# Designing a minibinder for a SmpA/OmlA domain lipoprotein

The target is a SmpA/OmlA domain-containing lipoprotein from Cytophagales, possibly just one domain of the full protein. The site centres on the strand running from Asp73 to Lys79, along with Lys83 and nearby loops carrying Arg36, Asn81, Lys98, Lys99, Val101 and Met126.

Target sequence: MRFISKISFCLLLLASSCTPPSSIGGLDLEIWRGDRGACKGQRAALEENLVSVKPGLLGKSSNEIGRLFGAPDIQQLGKRNLKTYIYFLESGPHCTDKKLVSQSKKAVFRFNAVSLLTEINIQQAMPE

Starting binder: QPPPDYFRFFYDENGRIISFEAQFSDELRNDPEFQRRFERELRRFRGREDREELLRFLLRLLDQ

Predicted structure:
């Protein structure tokens, strides 16, 4: 096993993780990342921009989505490595109890078995 | 339709996992081999902070 991947890993980490992007399309990612759980009431205003940029997000890896949008508020992991990132769009009881899954509106990012984004849905229910 | 098997992870402001929730189908809940493996692995991690190994184990259980 050669050490080329170690050198590439260091270069990629320095280049890509030093400053996460401040925006994508018209979506302000700094406001998004700064409003975990939508508890400052700022993510709700970004919903239209998320819908607008959605086509350009499809096919991105879950790691890239995490770099752009930050850690999800909730991650669900199903069989065959099918994962879902859940970001609240509205404040709610989950803001005082972070383990609570409230009925507040959510952006639900679904990834396929190779961790590429296939779907973004706006919904109140948790994904099945 | 029975609910699917999943693990659900809740994150803090720093992107660290603060808790998780597990749901199993009746097939897995009633599988004594699976239950023994799951309990054994949970005991290994209850007094430890190595969540990466727990996540890897849970992924392997779900990928069957």

The structures are computed, and every change in binding comes from a prediction model's assessment of the interface rather than from measurement. Each round makes substitutions in the binder's parent sequence, meaning the best design so far.

## The binder's loops and first strand

Round 1 changes proline 4 to serine and arginine 16 to glutamate. The model cannot place the starting binder reliably, so neither loop residue has a known partner. The variant is predicted to bind more tightly and becomes the parent sequence. Neither new residue makes a lasting contact, which leaves the gain unexplained.

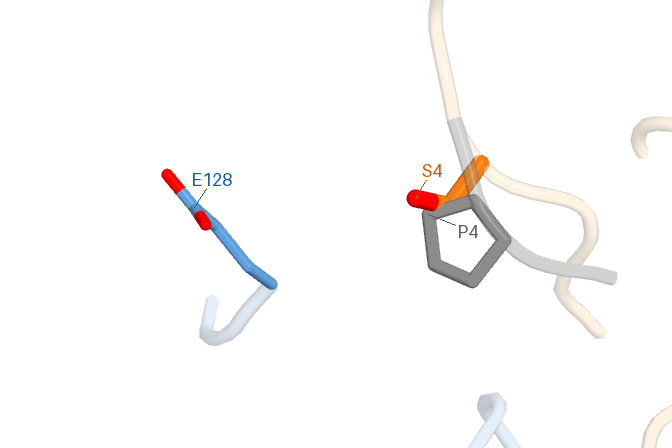
Proline 4 to serine with the target's Glu128, showing the old side chain in gray, the new one in orange and the target in blue. The close-ups each come from a single predicted structure, whose polar contacts are dashed; some don't hold up in repeat predictions, and the text doesn't count them.

Round 2 changes phenylalanine 10 to lysine. This first-strand ring rests against the target's Ile74, Lys99 and Val101. A weaker binder is expected, and the substitution is dropped. The pose becomes uncertain, plausibly because a positive charge suits neither the two hydrophobic partners nor the neighbouring lysine.

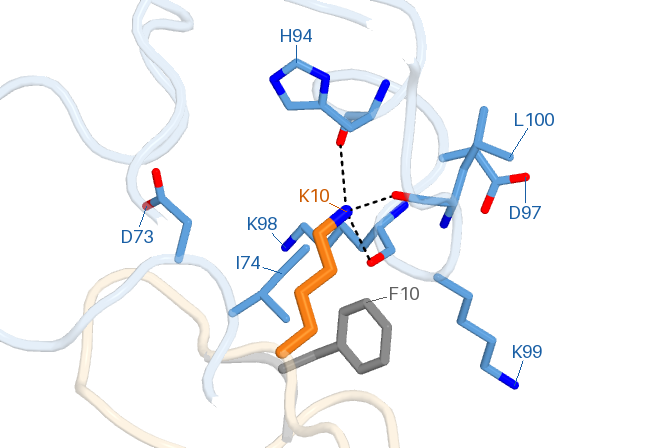
Phenylalanine 10 to lysine, with the target's Ile74, Lys98 and Lys99.

Round 3 changes phenylalanine 7 to threonine and arginine 8 to phenylalanine. Phe7 lies against the target's Leu77 and shares a backbone hydrogen bond with it. Arg8 contacts the target's Ile74, Gln76 and Met126, hydrogen bonding to Gln76. Predicted binding is much weaker, so both are discarded. No reliable pose remains. Threonine offers less hydrophobic surface and phenylalanine cannot replace arginine's hydrogen bond, so either could be responsible.

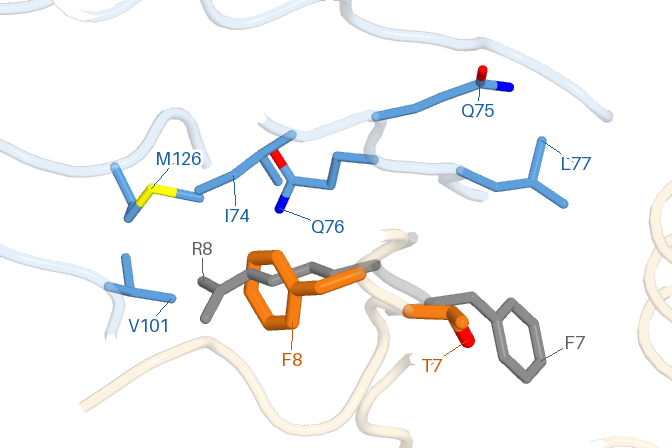
Phenylalanine 7 to threonine and arginine 8 to phenylalanine, with the target's Ile74, Gln76, Leu77 and Met126.

## The third helix and its surroundings

Round 4 changes glutamate 13 to aspartate and leucine 59 to glutamate. Glu13, in a loop, forms a salt bridge with the target's Lys98, while Leu59, in the third helix, touches the target's Leu77. This pair is expected to give a stronger binder and is carried forward. Asp13 keeps its salt bridge, and Glu59 still reaches Leu77 while pairing with the target's Lys83. That added charge pair is the likeliest explanation, although it is not tested alone.

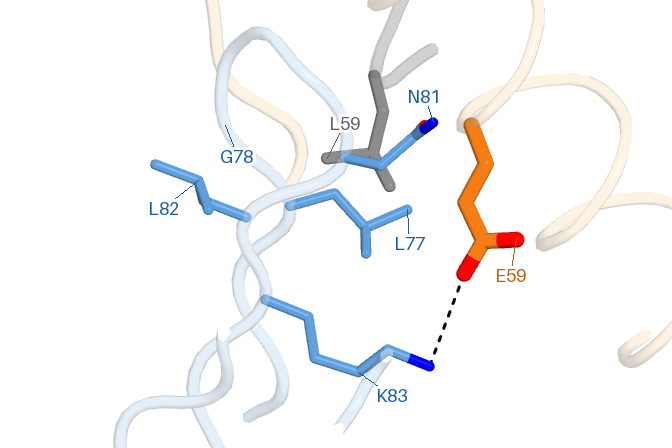
Leucine 59 to glutamate, with the target's Leu77 and Lys83.

Round 5 changes leucine 55 to phenylalanine and aspartate 63 to serine, both in that helix. Leu55 grazes the target's Gln75 and Leu77, and Asp63 sits against its Asn81. Predicted binding is essentially unchanged, and the parent sequence stays. Phe55 only brushes Leu77 and Ser63 only brushes Asn81, suggesting that little is gained or given up.

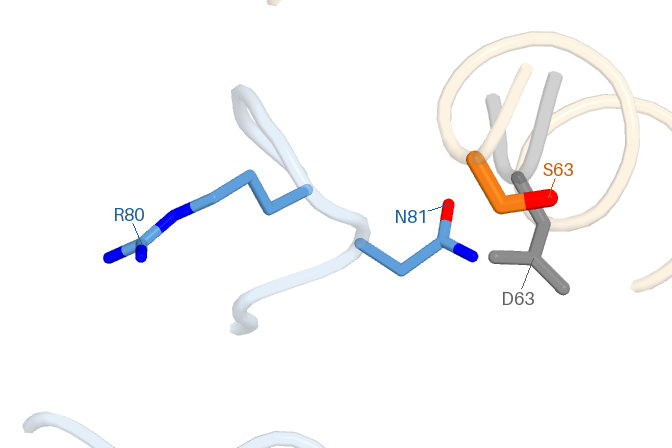
Aspartate 63 to serine, with the target's Arg80 and Asn81.

Round 6 changes phenylalanine 20 to methionine and aspartate 63 to asparagine. Phe20, on the second strand, has no consistent partner on the target, and Asp63 contacts the target's Asn81. The design is predicted to bind more tightly, and both substitutions are kept. Met20 also stays clear of the target. Asn63, however, nestles against the target's Lys79, Arg80 and Asn81, hydrogen bonding to the backbone of the latter two, and the binder's Asp5 gains a salt bridge with Lys79. An amide can donate as well as accept hydrogen bonds, which may suit this loop better than a carboxylate does.

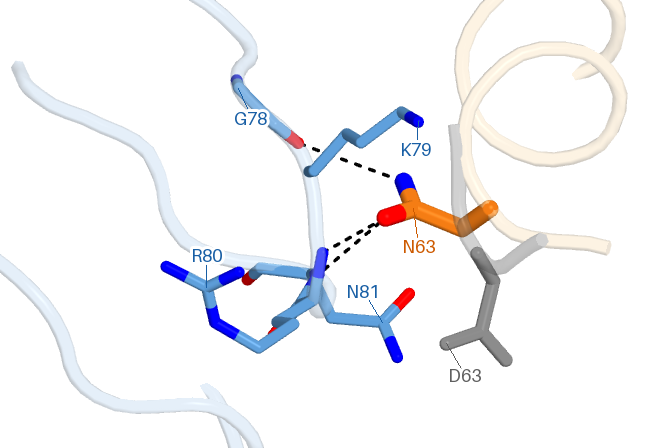
Aspartate 63 to asparagine, with the target's Lys79, Arg80 and Asn81.

Round 7 changes phenylalanine 7 to asparagine and asparagine 63 to leucine. Phe7 has its backbone bond to the target's Leu77, and Asn63 holds the loop just described. The variant is expected to be a far weaker binder and is set aside. The model can no longer position it with confidence. Leucine lacks hydrogen-bonding groups in its side chain, and asparagine favors strands less than phenylalanine does, so both may contribute.

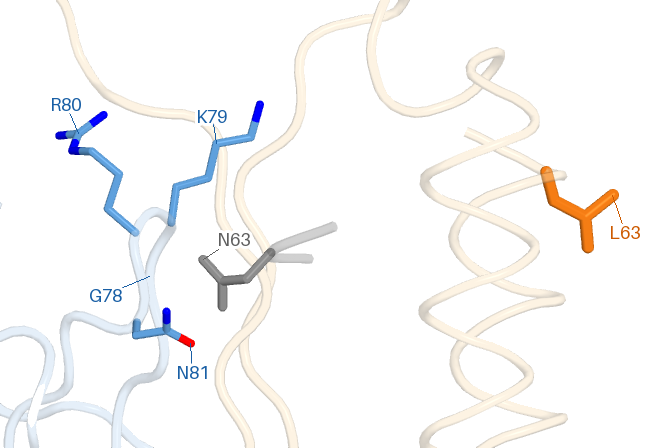
Asparagine 63 to leucine, with the variant overlaid on the earlier pose beside the target's Gly78 to Asn81.

## The paired strands and their flanks

Round 8 changes arginine 8 to alanine and aspartate 12 to serine. Arg8 touches the target's Ile74 and Met126 and hydrogen bonds to its Gln76. Asp12, in a loop, bonds through the backbone to the target's Arg36. Binding is predicted to weaken sharply, so neither is kept. Ser12 preserves the backbone bond, but Ala8 merely skims the target's Ile74, Gln75 and Gln76. Losing arginine's reach seems the main cost, though removing a negative charge near Arg36 could also matter.

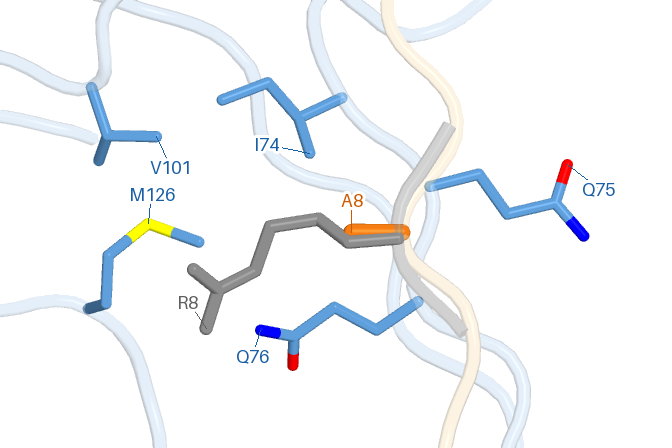
Arginine 8 to alanine, with the target's Ile74, Gln76 and Met126.

Round 9 changes phenylalanine 10 to tyrosine and leucine 55 to glutamate. Phe10 covers the target's Ile74, Lys99 and Val101, and Leu55 meets its Leu77. The variant is predicted to bind more weakly and is dropped. Tyr10 keeps the same partners, while Glu55 retains Leu77 and adds a hydrogen bond to the target's Gln75 and a salt bridge with Lys83. The binder's Arg51 and Leu58 also gain contacts, but its Asp5 loses the target's Lys79 and its Phe9 loses Leu77. These trades do not clearly explain the result, but they show that new polar bonds need not improve a prediction.

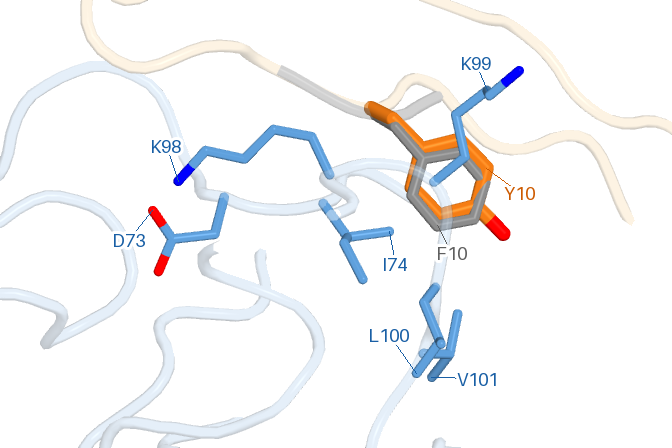
Phenylalanine 10 to tyrosine, with the target's Ile74, Lys99 and Val101.

Round 10 changes aspartate 13 to proline and leucine 62 to isoleucine. Asp13 pairs with the target's Lys98, and Leu62, in the third helix, lies over its Gly78 and Lys79. A much weaker binder is expected, and the parent sequence stands. Pro13 gives up the salt bridge and only grazes the target's Arg36. Ile62 keeps Gly78 alone, and the binder's Asn63 no longer rests against Asn81. Both the lost charge and isoleucine's different branching are plausible causes.

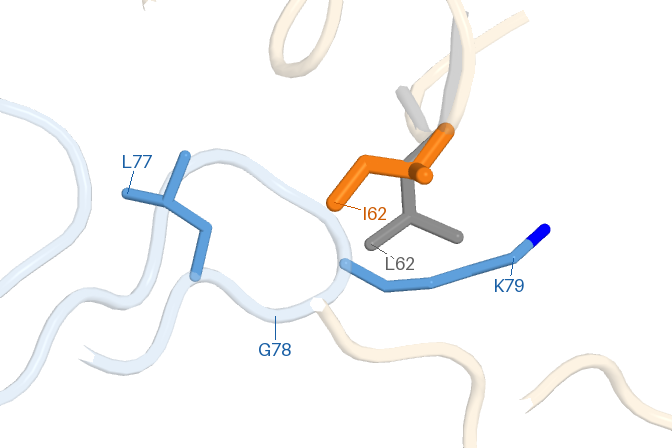
Leucine 62 to isoleucine, with the target's Leu77, Gly78 and Lys79.

Round 11 changes arginine 8 to tryptophan and tyrosine 11 to methionine. Arg8 contacts the target's Ile74, Gln76 and Met126. Tyr11 spans the target's Ala71 through Gln75, with a backbone hydrogen bond to Asp73 and another hydrogen bond to Gln75. Predicted binding falls steeply, and the pair is discarded. With no dependable pose to inspect, one can only infer that the replacements disturb the polar contacts to those two glutamines.

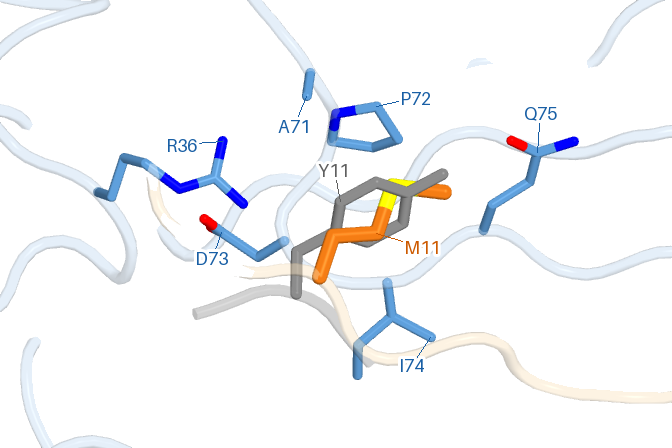
Tyrosine 11 to methionine, with the target's Ala71 through Gln75.

Round 12 changes tyrosine 11 to arginine and asparagine 14 to glutamine. Tyr11 has the broad footprint just described, and Asn14, in a loop, lightly touches the target's Arg36. This variant is expected to be a stronger binder and becomes the parent sequence. Gln14 remains peripheral. Arg11 packs only against the target's Ala71, yet keeps the bonds to Asp73 and Gln75. Those bonds may matter more than the ring, though the contacts do not explain the gain itself.

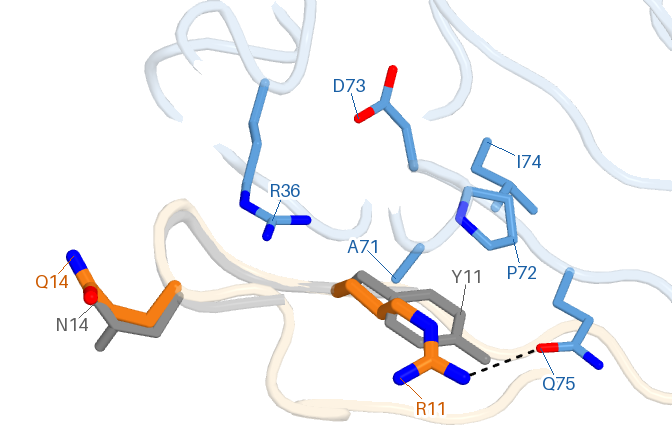
Tyrosine 11 to arginine and asparagine 14 to glutamine, with the target's Arg36, Ala71, Asp73 and Gln75.

Round 13 changes serine 4 to valine and phenylalanine 10 to isoleucine. Ser4 just reaches the target's Glu128, and Phe10 sits on its Ile74, Lys99 and Val101. The design is predicted to bind far more weakly and is not kept. Val4 has no stable contact, and Ile10 retains only Ile74. The binder's Ile18, Leu55 and Leu62 gain contacts, but its Tyr6, Phe9 and Arg11 each lose one along the target strand. Isoleucine is probably too short to span the patch.

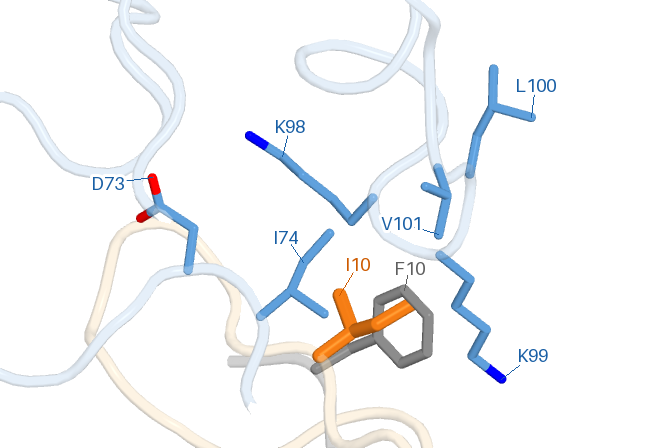
Phenylalanine 10 to isoleucine, with the target's Ile74, Lys99 and Val101.

## Packing around the target's Gln75 to Asn81

Round 14 changes leucine 54 to valine, at a third-helix position with no persistent target contact. Tighter binding is predicted, and the substitution is carried forward. Val54 also stays off the target, but the binder's neighbouring Leu55 now rests against the target's Gln75. The smaller side chain may let the helix settle differently.

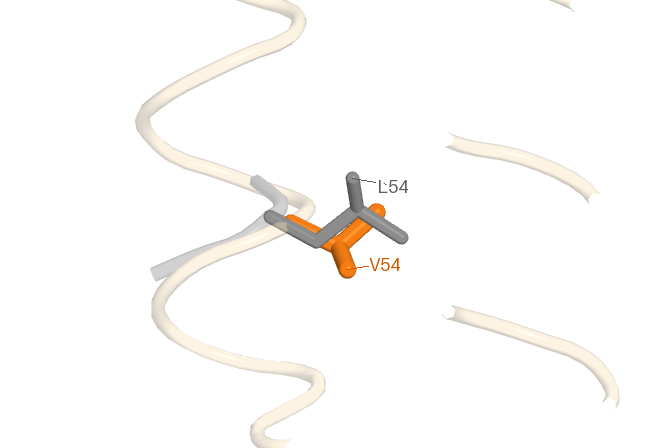
Leucine 54 to valine, with no target residue near enough to draw.

Round 15 changes phenylalanine 9 to valine and isoleucine 18 to tryptophan. Phe9 shares a backbone hydrogen bond with the target's Gln75 and leans on its Leu77. Ile18, on the second strand, touches the target's Lys98. The variant is expected to be a much weaker binder, so both are dropped. Trp18 adds the target's Lys99, while Val9 keeps the backbone bond but loses Leu77. The binder's Arg11 loses its hydrogen bond to Gln75, and Leu55 its packing there. The missing ring may loosen this cluster, though tryptophan's bulk could also interfere.

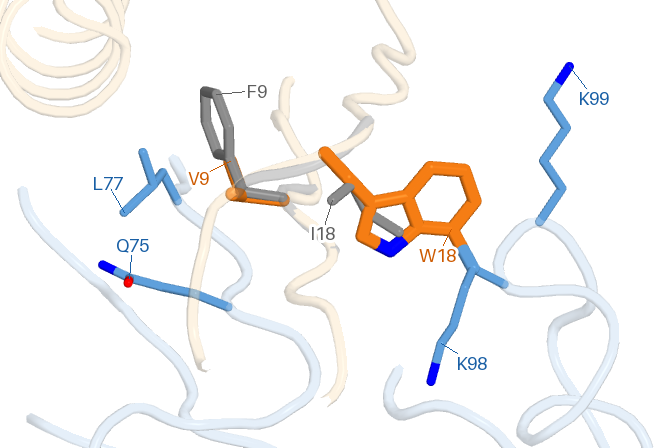
Phenylalanine 9 to valine and isoleucine 18 to tryptophan, with the target's Gln75, Leu77, Lys98 and Lys99.

Round 16 changes leucine 62 to asparagine and asparagine 63 to glutamine. Leu62 covers the target's Gly78 and Lys79, while Asn63 hydrogen bonds to the backbone of its Gly78, Arg80 and Asn81. Predicted binding drops heavily, and the parent sequence is retained. The pose is again uncertain. Position 62 loses hydrophobic surface, and glutamine's extra carbon may put the amide out of register.

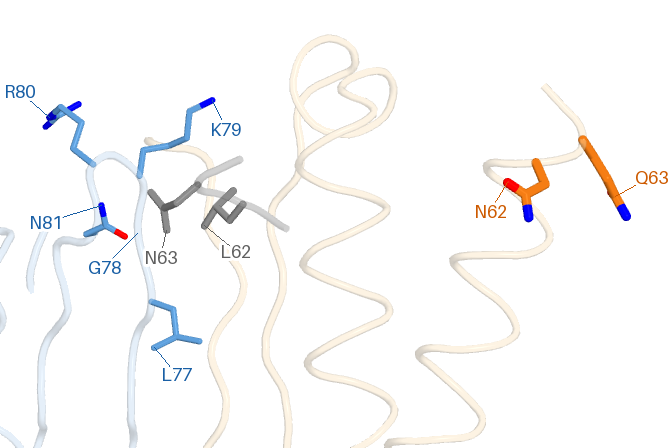
Leucine 62 to asparagine and asparagine 63 to glutamine, with the variant overlaid on the earlier pose beside the target's Leu77 to Asn81.

## What the predictions favor

The best design comes from round 14 and combines the substitutions of rounds 1, 4, 6, 12 and 14. It has a confidently modelled interface and is predicted to bind far more tightly than the start.

Final binder: QPPSDYFRFFRDDQGEIISMEAQFSDELRNDPEFQRRFERELRRFRGREDREEVLRFLERLLNQ

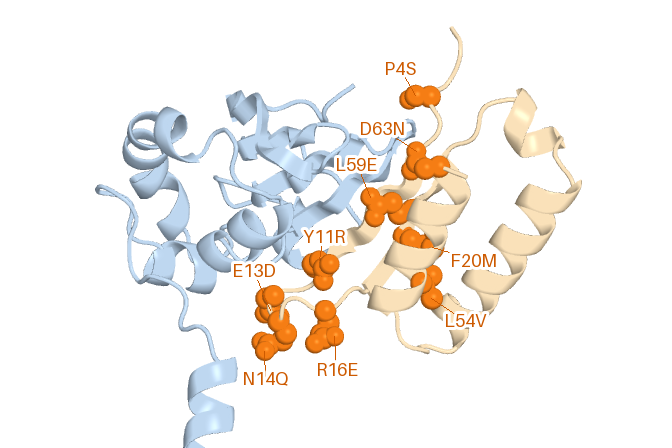
The final complex, with the target in pale blue, the binder in pale orange and side chains that differ from the start as orange spheres.

The predictions favor a binder strand whose positions 7, 9 and 11 pair with the backbone of the target's Leu77, Gln75 and Asp73. On that strand, keep phenylalanine at 7 and 9, with the latter against Leu77, and at 10 across the target's Ile74, Lys99 and Val101. Long hydrogen-bonding side chains suit positions 8 and 11, where arginines reach the target's Gln76 and Gln75.

In the third helix, the predictions favor valine at 54, glutamate at 59 beside the target's Lys83, leucine at 62 over its Gly78 and Lys79, and asparagine at 63 against the loop backbone.

Avoid shrinking the strand's phenylalanines, placing a positive charge at 10, replacing Arg8 with a small or aromatic residue, or reshaping Leu62 and Asn63. Most of these substitutions are tested in pairs, so the evidence for the overall pattern is firmer than for any single position.